The starting design was a 70-residue minibinder with no reliably predicted position on its target, the antitoxin SocA-like Panacea domain-containing protein from Fusobacterium. All structures and effects on binding described here were a prediction model's estimates, plausible but never measured.

Target sequence: MSNLDKICSLIFYKDNNISNLVLQKLLYFIQAYSLVKYGKEAFTEEIEAWMYGPVVPEAYYNVKNNNNFYKNNDYQMLDEKTSGIVEEVVDVFGKINPFVLVDLTHSYSPWKNAWENIGWNAIIDTKDIAEYHRERGNENNGSIF

Starting binder: MSRREAREALRRALERFRASGRTSDAALERLLEALARLAPEPLVEYARSVSDPEKRRKSAAQGAEMLLDQ

Computed backbone of the complex, before any changes:
Amino acid sequence: MSNLDKICSLIFYKDNNISNLVLQKLLYFIQAYSLVKYGKEAFTEEIEAWMYGPVVPEAYYNVKNNNNFYKNNDYQMLDEKTSGIVEEVVDVFGKINPFVLVDLTHSYSPWKNAWENIGWNAIIDTKDIAEYHRERGNENNGSIF
Amino acid sequence: MSRREAREALRRALERFRASGRTSDAALERLLEALARLAPEPLVEYARSVSDPEKRRKSAAQGAEMLLDQ
């Protein structure tokens, strides 16, 4: 069972009605937060640059194929550091209009560089995510988003 | 046009585009028009800005699928 499975399980536990588009933006924010705060990935699955911002294709297709795929108890096995990140990201971003979240992630260089330099479905380098959001936090009073 | 009607038009445009083997320019233009009724203008502009015709076709279909999955 992957950390991605446990993270998605927790997201749907906190808000059972999150759309797949919002889910993908939350996963990006969770990964960025973990990389900046703890210097490590929250999950190992790839993030790709799609037309509407970052997407984790594994999670995207699991939810697309079965709305209830992550509506389970897997979150109970997630470590406390990662759980804390997930809960904060869901609380801050989980009810924001999905197109606002898309516009926000379009403004970040990790998505722009992958999309513009490689094209659609290019893998977004986690090193770019960490560097960009760390620098953003330094320039934005600690706010990495 | 209501949001429900715009979503149904988008679904039909996507189906027609897929049925054309994703190669019909006319079906692609109708798909982009249907997208424009639902998505904010900057997002549609991203789809139109893709210079490679095959990537543009795939991006439009991917965008429509994501909107309809909401």

Each design introduced substitutions into the best binder so far, called the parent sequence, and was compared with it.

## Design 1: A39V

A39V enlarged a loop alanine that had no dependable contacts. The modelled interface improved, and the substitution was kept. The binder now had a defined pose, with V39 against target Y52 and F99, whose aromatic rings probably suited the larger nonpolar side chain.

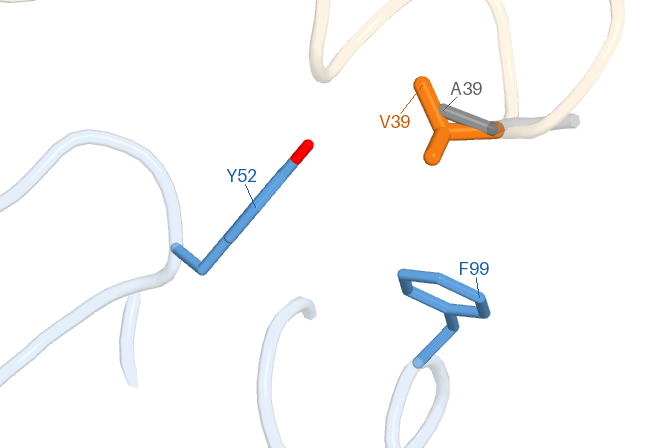
A39V near target Y52 and F99, with the old side chain gray, the new one orange and target residues blue. The close-ups each come from a single predicted structure, whose polar contacts are dashed; the text goes by what most predictions agree on, which may be fewer bonds.

## Design 2: L67Q

L67Q placed an amide on helix 4, where leucine had grazed target Y52 and F99. It was expected to hurt and was discarded. Q67 hydrogen-bonded to Y52, but binder K55 lost its packing on target W120. A polar group may have suited this aromatic patch less well.

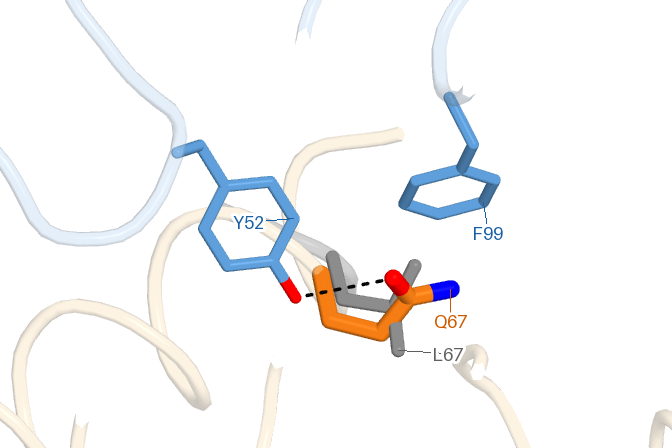
L67Q with target Y52 and F99.

## Design 3: L43H and D69V

L43H replaced a helix 3 leucine lying against target Y52, F99 and V102. D69V removed a helix 4 aspartate that hydrogen-bonded to target Y60 and formed a salt bridge with K64. The modelled interface deteriorated sharply, leaving no reliable pose, and the parent sequence stood. Either polarity in a hydrophobic patch or the lost charge pairing could have been responsible.

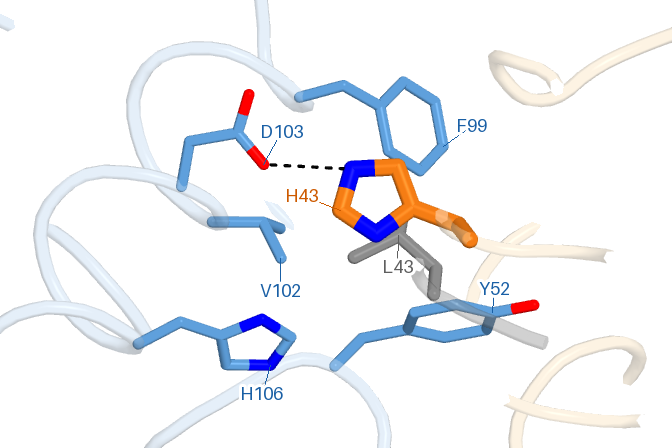
L43H with target Y52, F99, V102, D103 and H106.

## Design 4: L35I

L35I changed the branching of a helix 2 residue that brushed target M51 and Y52. This was expected to help, and it entered the parent sequence. I35 touched the same residues just as lightly, so the contacts did not explain the gain.

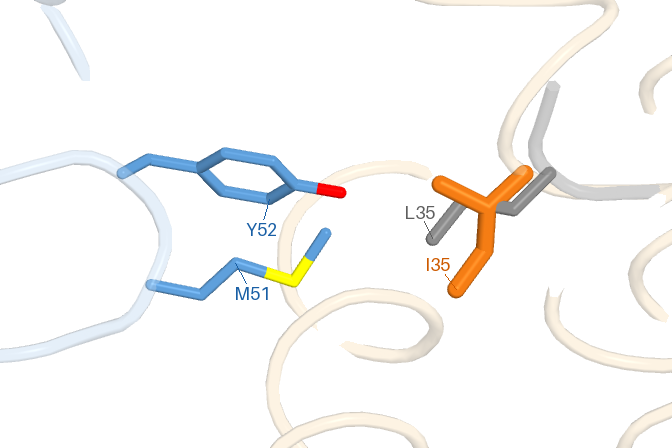
L35I beside target M51 and Y52.

## Design 5: V39F and Y46H

V39F enlarged the valine resting on target Y52 and F99, while Y46H replaced a helix 3 tyrosine packed against target H106, W111 and W115. The pair was expected to hurt badly and was dropped. No dependable pose remained, perhaps because phenylalanine crowded its site or histidine covered the tryptophans poorly.

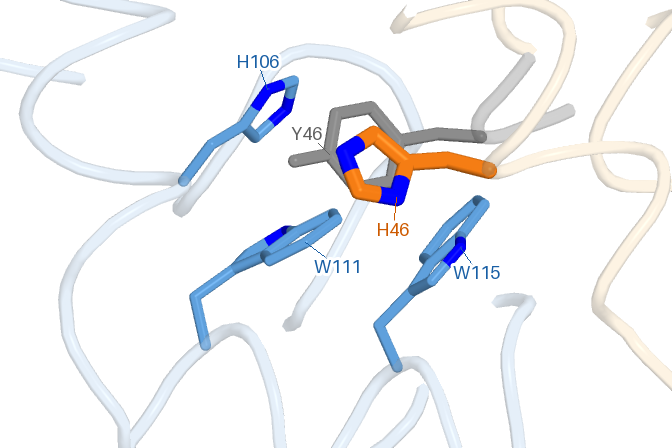
Y46H with target H106, W111 and W115.

## Design 6: E65D and L67R

On helix 4, E65D shortened a glutamate that skimmed target Y60, and L67R replaced the leucine now packed on target Y52 and F99. A steep deterioration of the modelled interface ruled the pair out. The pose became uncertain. Like glutamine earlier, arginine may have been too polar for position 67, although E65D could have contributed.

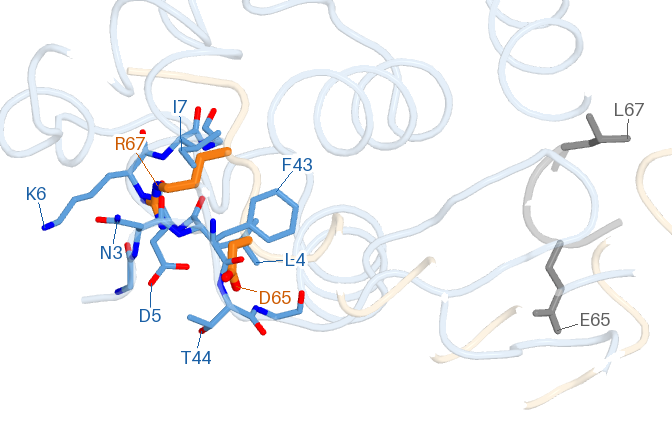
L67R and E65D laid onto the parent's pose, with target residues S2 to C8 and F43 to E45.

## Design 7: G63I

G63I added a side chain to a helix 4 glycine whose backbone hydrogen-bonded to target Y52. This alone was expected to hurt severely, so glycine stayed. The binder had no settled placement, suggesting that the helix approached Y52 too closely to accommodate isoleucine.

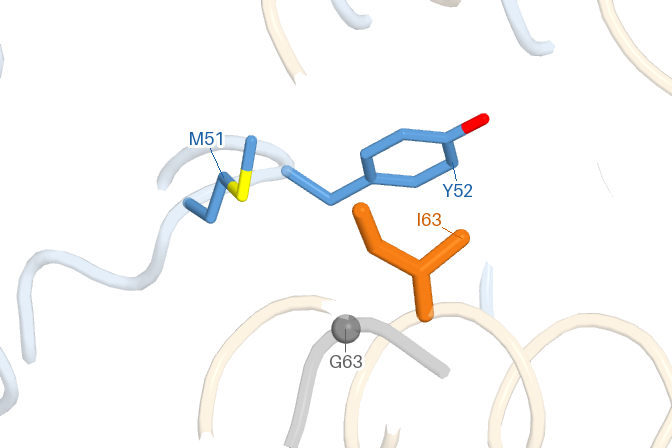
G63I beside target M51 and Y52.

## Design 8: E65A and Q70H

E65A trimmed the glutamate near target Y60. Q70H replaced the terminal glutamine, which hydrogen-bonded to target S19 and lay against L21. The modelled interface deteriorated greatly, and neither was retained. With no trustworthy pose, the cause was unclear: histidine may have disrupted the terminal contacts, or E65 mattered more than its light contact implied.

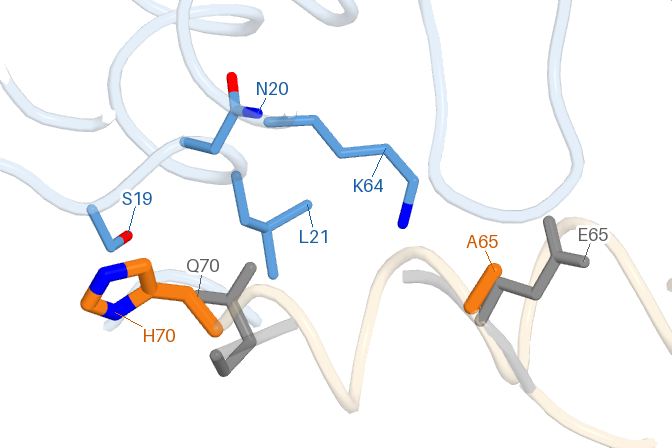
Q70H and E65A with target S19, N20, L21 and K64.

## Design 9: L43I and S59A

L43I reshaped the leucine on target Y52, F99 and V102, and S59A removed a hydroxyl from a helix 4 residue against target W120. Together they improved the modelled interface and were carried forward. I43 kept those partners and added target H106, while A59 stayed on W120. Isoleucine may have fitted more closely, or alanine may have stabilized the helix.

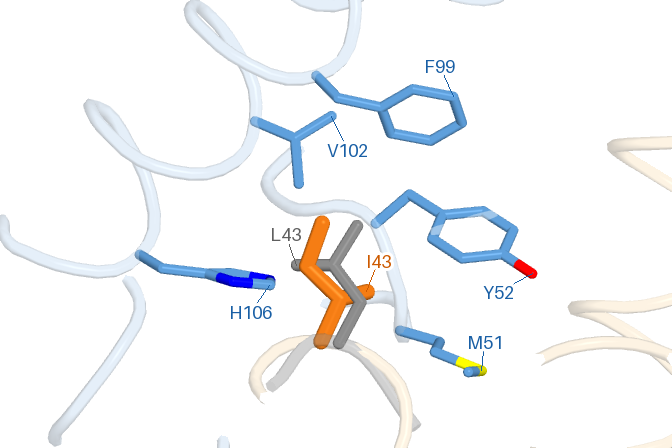
L43I with target M51, Y52, F99, V102 and H106.

## Design 10: I35M and L38V

I35M and L38V altered helix 2 residues that lightly touched the target, the first at M51 and Y52, the second at F99. They were expected to hurt considerably and were set aside. Yet M35 packed on M51, V38 still grazed F99, and binder Q62 gained packing on target W120. These contacts offered no explanation for the loss.

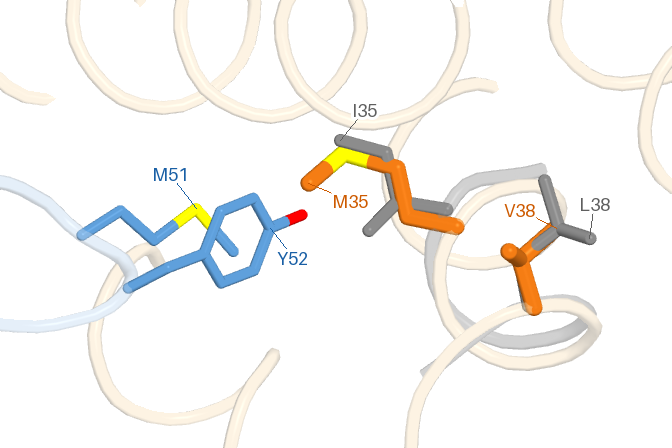
I35M and L38V with target M51 and Y52.

## Design 11: K58S and G63P

K58S shortened a helix 4 lysine lying on target W120, and G63P replaced the glycine bonded to target Y52. The modelled interface deteriorated drastically, and the parent sequence was unchanged. No clear pose emerged. Proline could have crowded Y52, as isoleucine presumably had, and distorted the helix, though K58S was not tested alone.

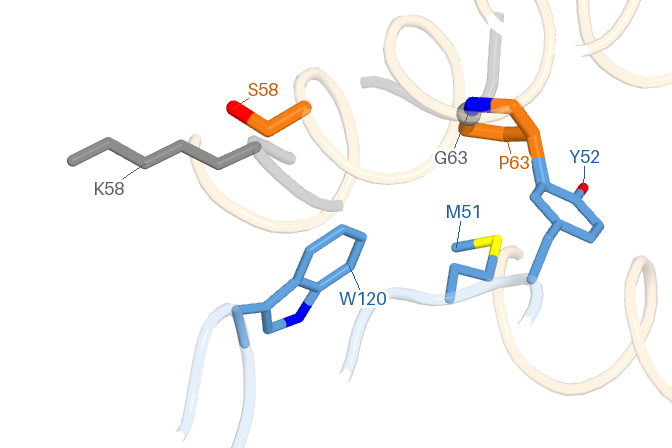
G63P and K58S with target M51, Y52 and W120.

## Design 12: I35A and Y46R

I35A shrank the residue bordering target M51 and Y52. Y46R replaced the tyrosine that packed on target H106, W111 and W115 and made a backbone hydrogen bond with W115. The combination was expected to hurt and was rejected.

A35 grazed only Y52. R46 kept the backbone bond, formed a salt bridge with target D103 and hydrogen-bonded to H106, but no longer packed on either tryptophan. Binder G63 lost its bond to Y52, and binder M66 shifted from Y52 to target L21 and V55. These losses may have outweighed the new polar contacts.

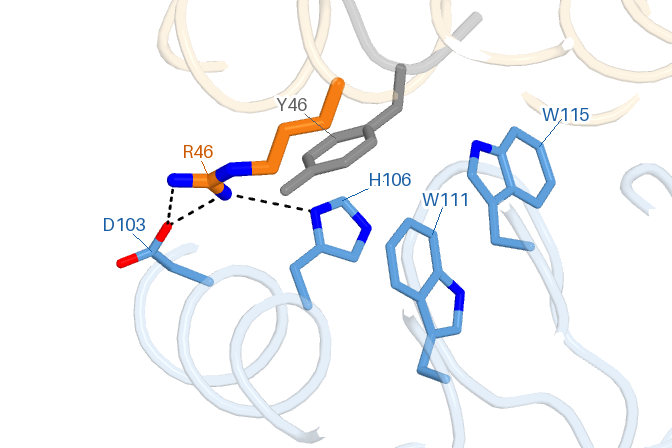
Y46R with target D103, H106, W111 and W115.

## Design 13: I35M and P40Q

I35M lengthened the residue beside target M51 and Y52, while P40Q replaced a loop proline resting on target F99. The modelled interface deteriorated, so both were discarded. M35 again packed on M51 and binder Q62 on target W120, but Q40 merely brushed target D103, and binder I43 lost F99 and V102. Proline may have held the loop in shape, although I35M had now appeared in two weaker designs.

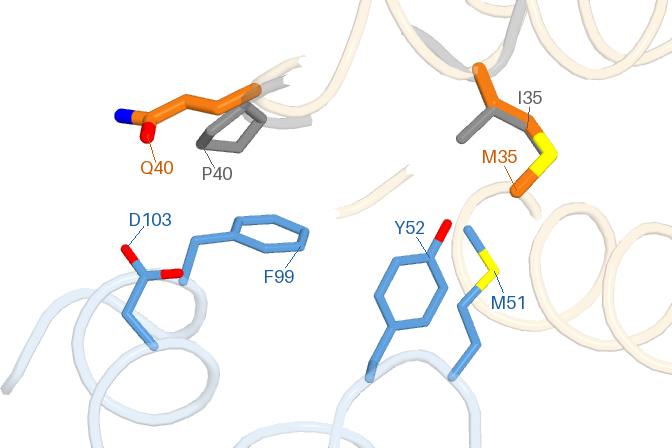
I35M and P40Q with target M51, Y52, F99 and D103.

## Design 14: I43D and Q62R

I43D introduced a charge where isoleucine met target Y52, F99, V102 and H106. Q62R replaced a helix 4 glutamine that packed on target W50 and hydrogen-bonded to W120 and N121. Expected to hurt greatly, the pair was dropped. The pose was no longer credible. Burying a carboxylate was probably costly, and arginine may also have disrupted the glutamine's bonds.

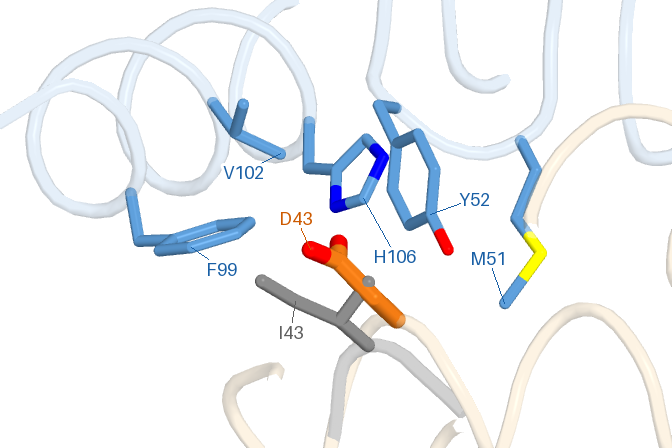
I43D laid onto the parent's pose, with target M51, Y52, F99, V102 and H106.

## Design 15: K58L

K58L exchanged the lysine on target W120 for leucine. The modelled interface was essentially unchanged, and lysine remained. L58 also packed on W120, joined by binder Q62, suggesting that this contact relied on hydrocarbon surface more than charge.

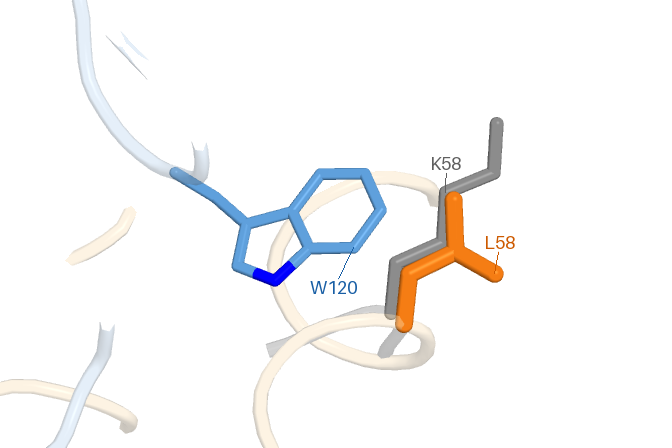
K58L against target W120.

## Design 16: P42R and Y46K

P42R replaced a helix 3 proline with no persistent target contact. Y46K replaced the tyrosine against target H106, W111 and W115. The modelled interface improved, and this design became the parent sequence.

R42 formed a salt bridge with target D103. K46 retained packing on H106 and W111 and the backbone bond with W115, while binder L67 lost its packing on target F99. Pairing with D103 while keeping W111 covered, which the R46 design had not managed, may explain the gain, though neither substitution was tested separately.

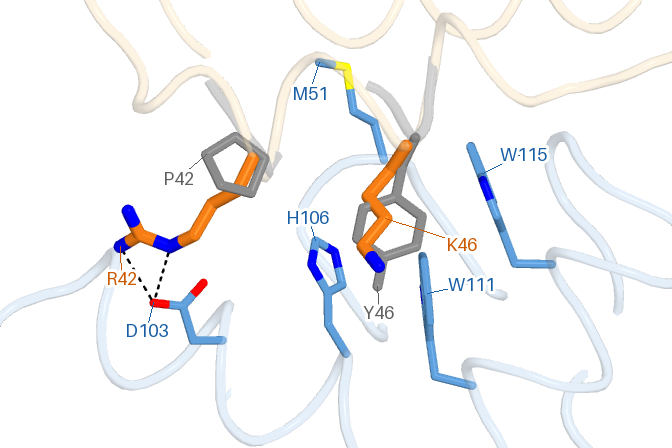
Y46K and P42R with target M51, D103, H106, W111 and W115.

## Design 17: S2T and A27D

S2T, near the amino terminus, and A27D, on helix 2, changed residues without lasting target contacts. They were expected neither to help nor to hurt appreciably and were not kept. Both new side chains also stayed clear of the target.

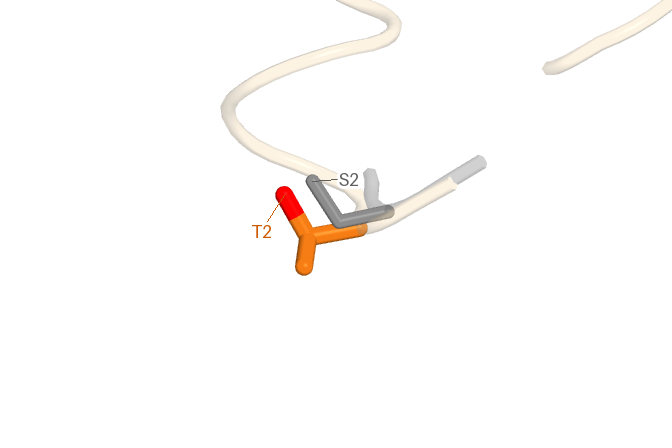
S2T, with no target residue close enough to be drawn.

## What the predictions favored

Design 16 was the best overall, combining L35I, A39V, P42R, L43I, Y46K and S59A. Its modelled interface was confidently placed and far better than the start's.

Final binder: MSRREAREALRRALERFRASGRTSDAALERLLEAIARLVPERIVEKARSVSDPEKRRKAAAQGAEMLLDQ

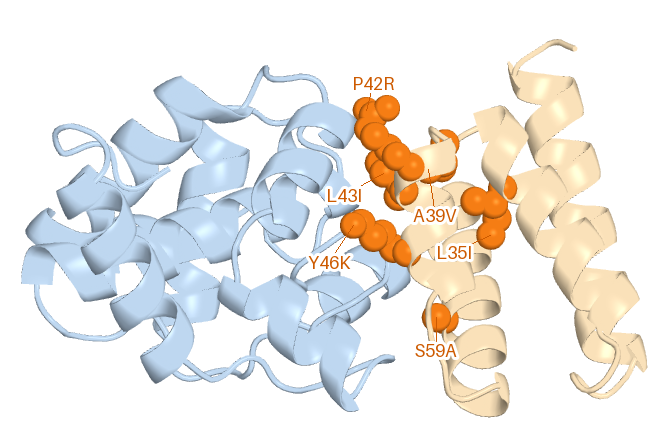
The final complex, with the target pale blue, the binder pale orange and side chains differing from the start as orange spheres.

The predictions favored nonpolar side chains around target Y52 and F99, supplied by binder V39, P40, I43, M66 and L67, with glycine at 63 allowing a close backbone approach. Isoleucine was preferred at binder position 35 for unclear reasons. Target W111, W115 and W120 were covered by the small binder residues V50 and A59 and the long hydrocarbon stems of K46, K55 and K58, with leucine serving equally at 58. Polar partners completed the interface: binder R42 for target D103, binder Q62 for target N121, and binder D69 for target Y60 and K64.

The clearest things to avoid were bulk at binder position 63 and polarity at 67. Paired substitutions also cautioned, less conclusively, against polar residues at 40 or 43, a large ring at 39, and replacing E65, D69 or Q70. New hydrogen bonds or salt bridges were not favored in designs that also gave up packing on the target's tryptophans.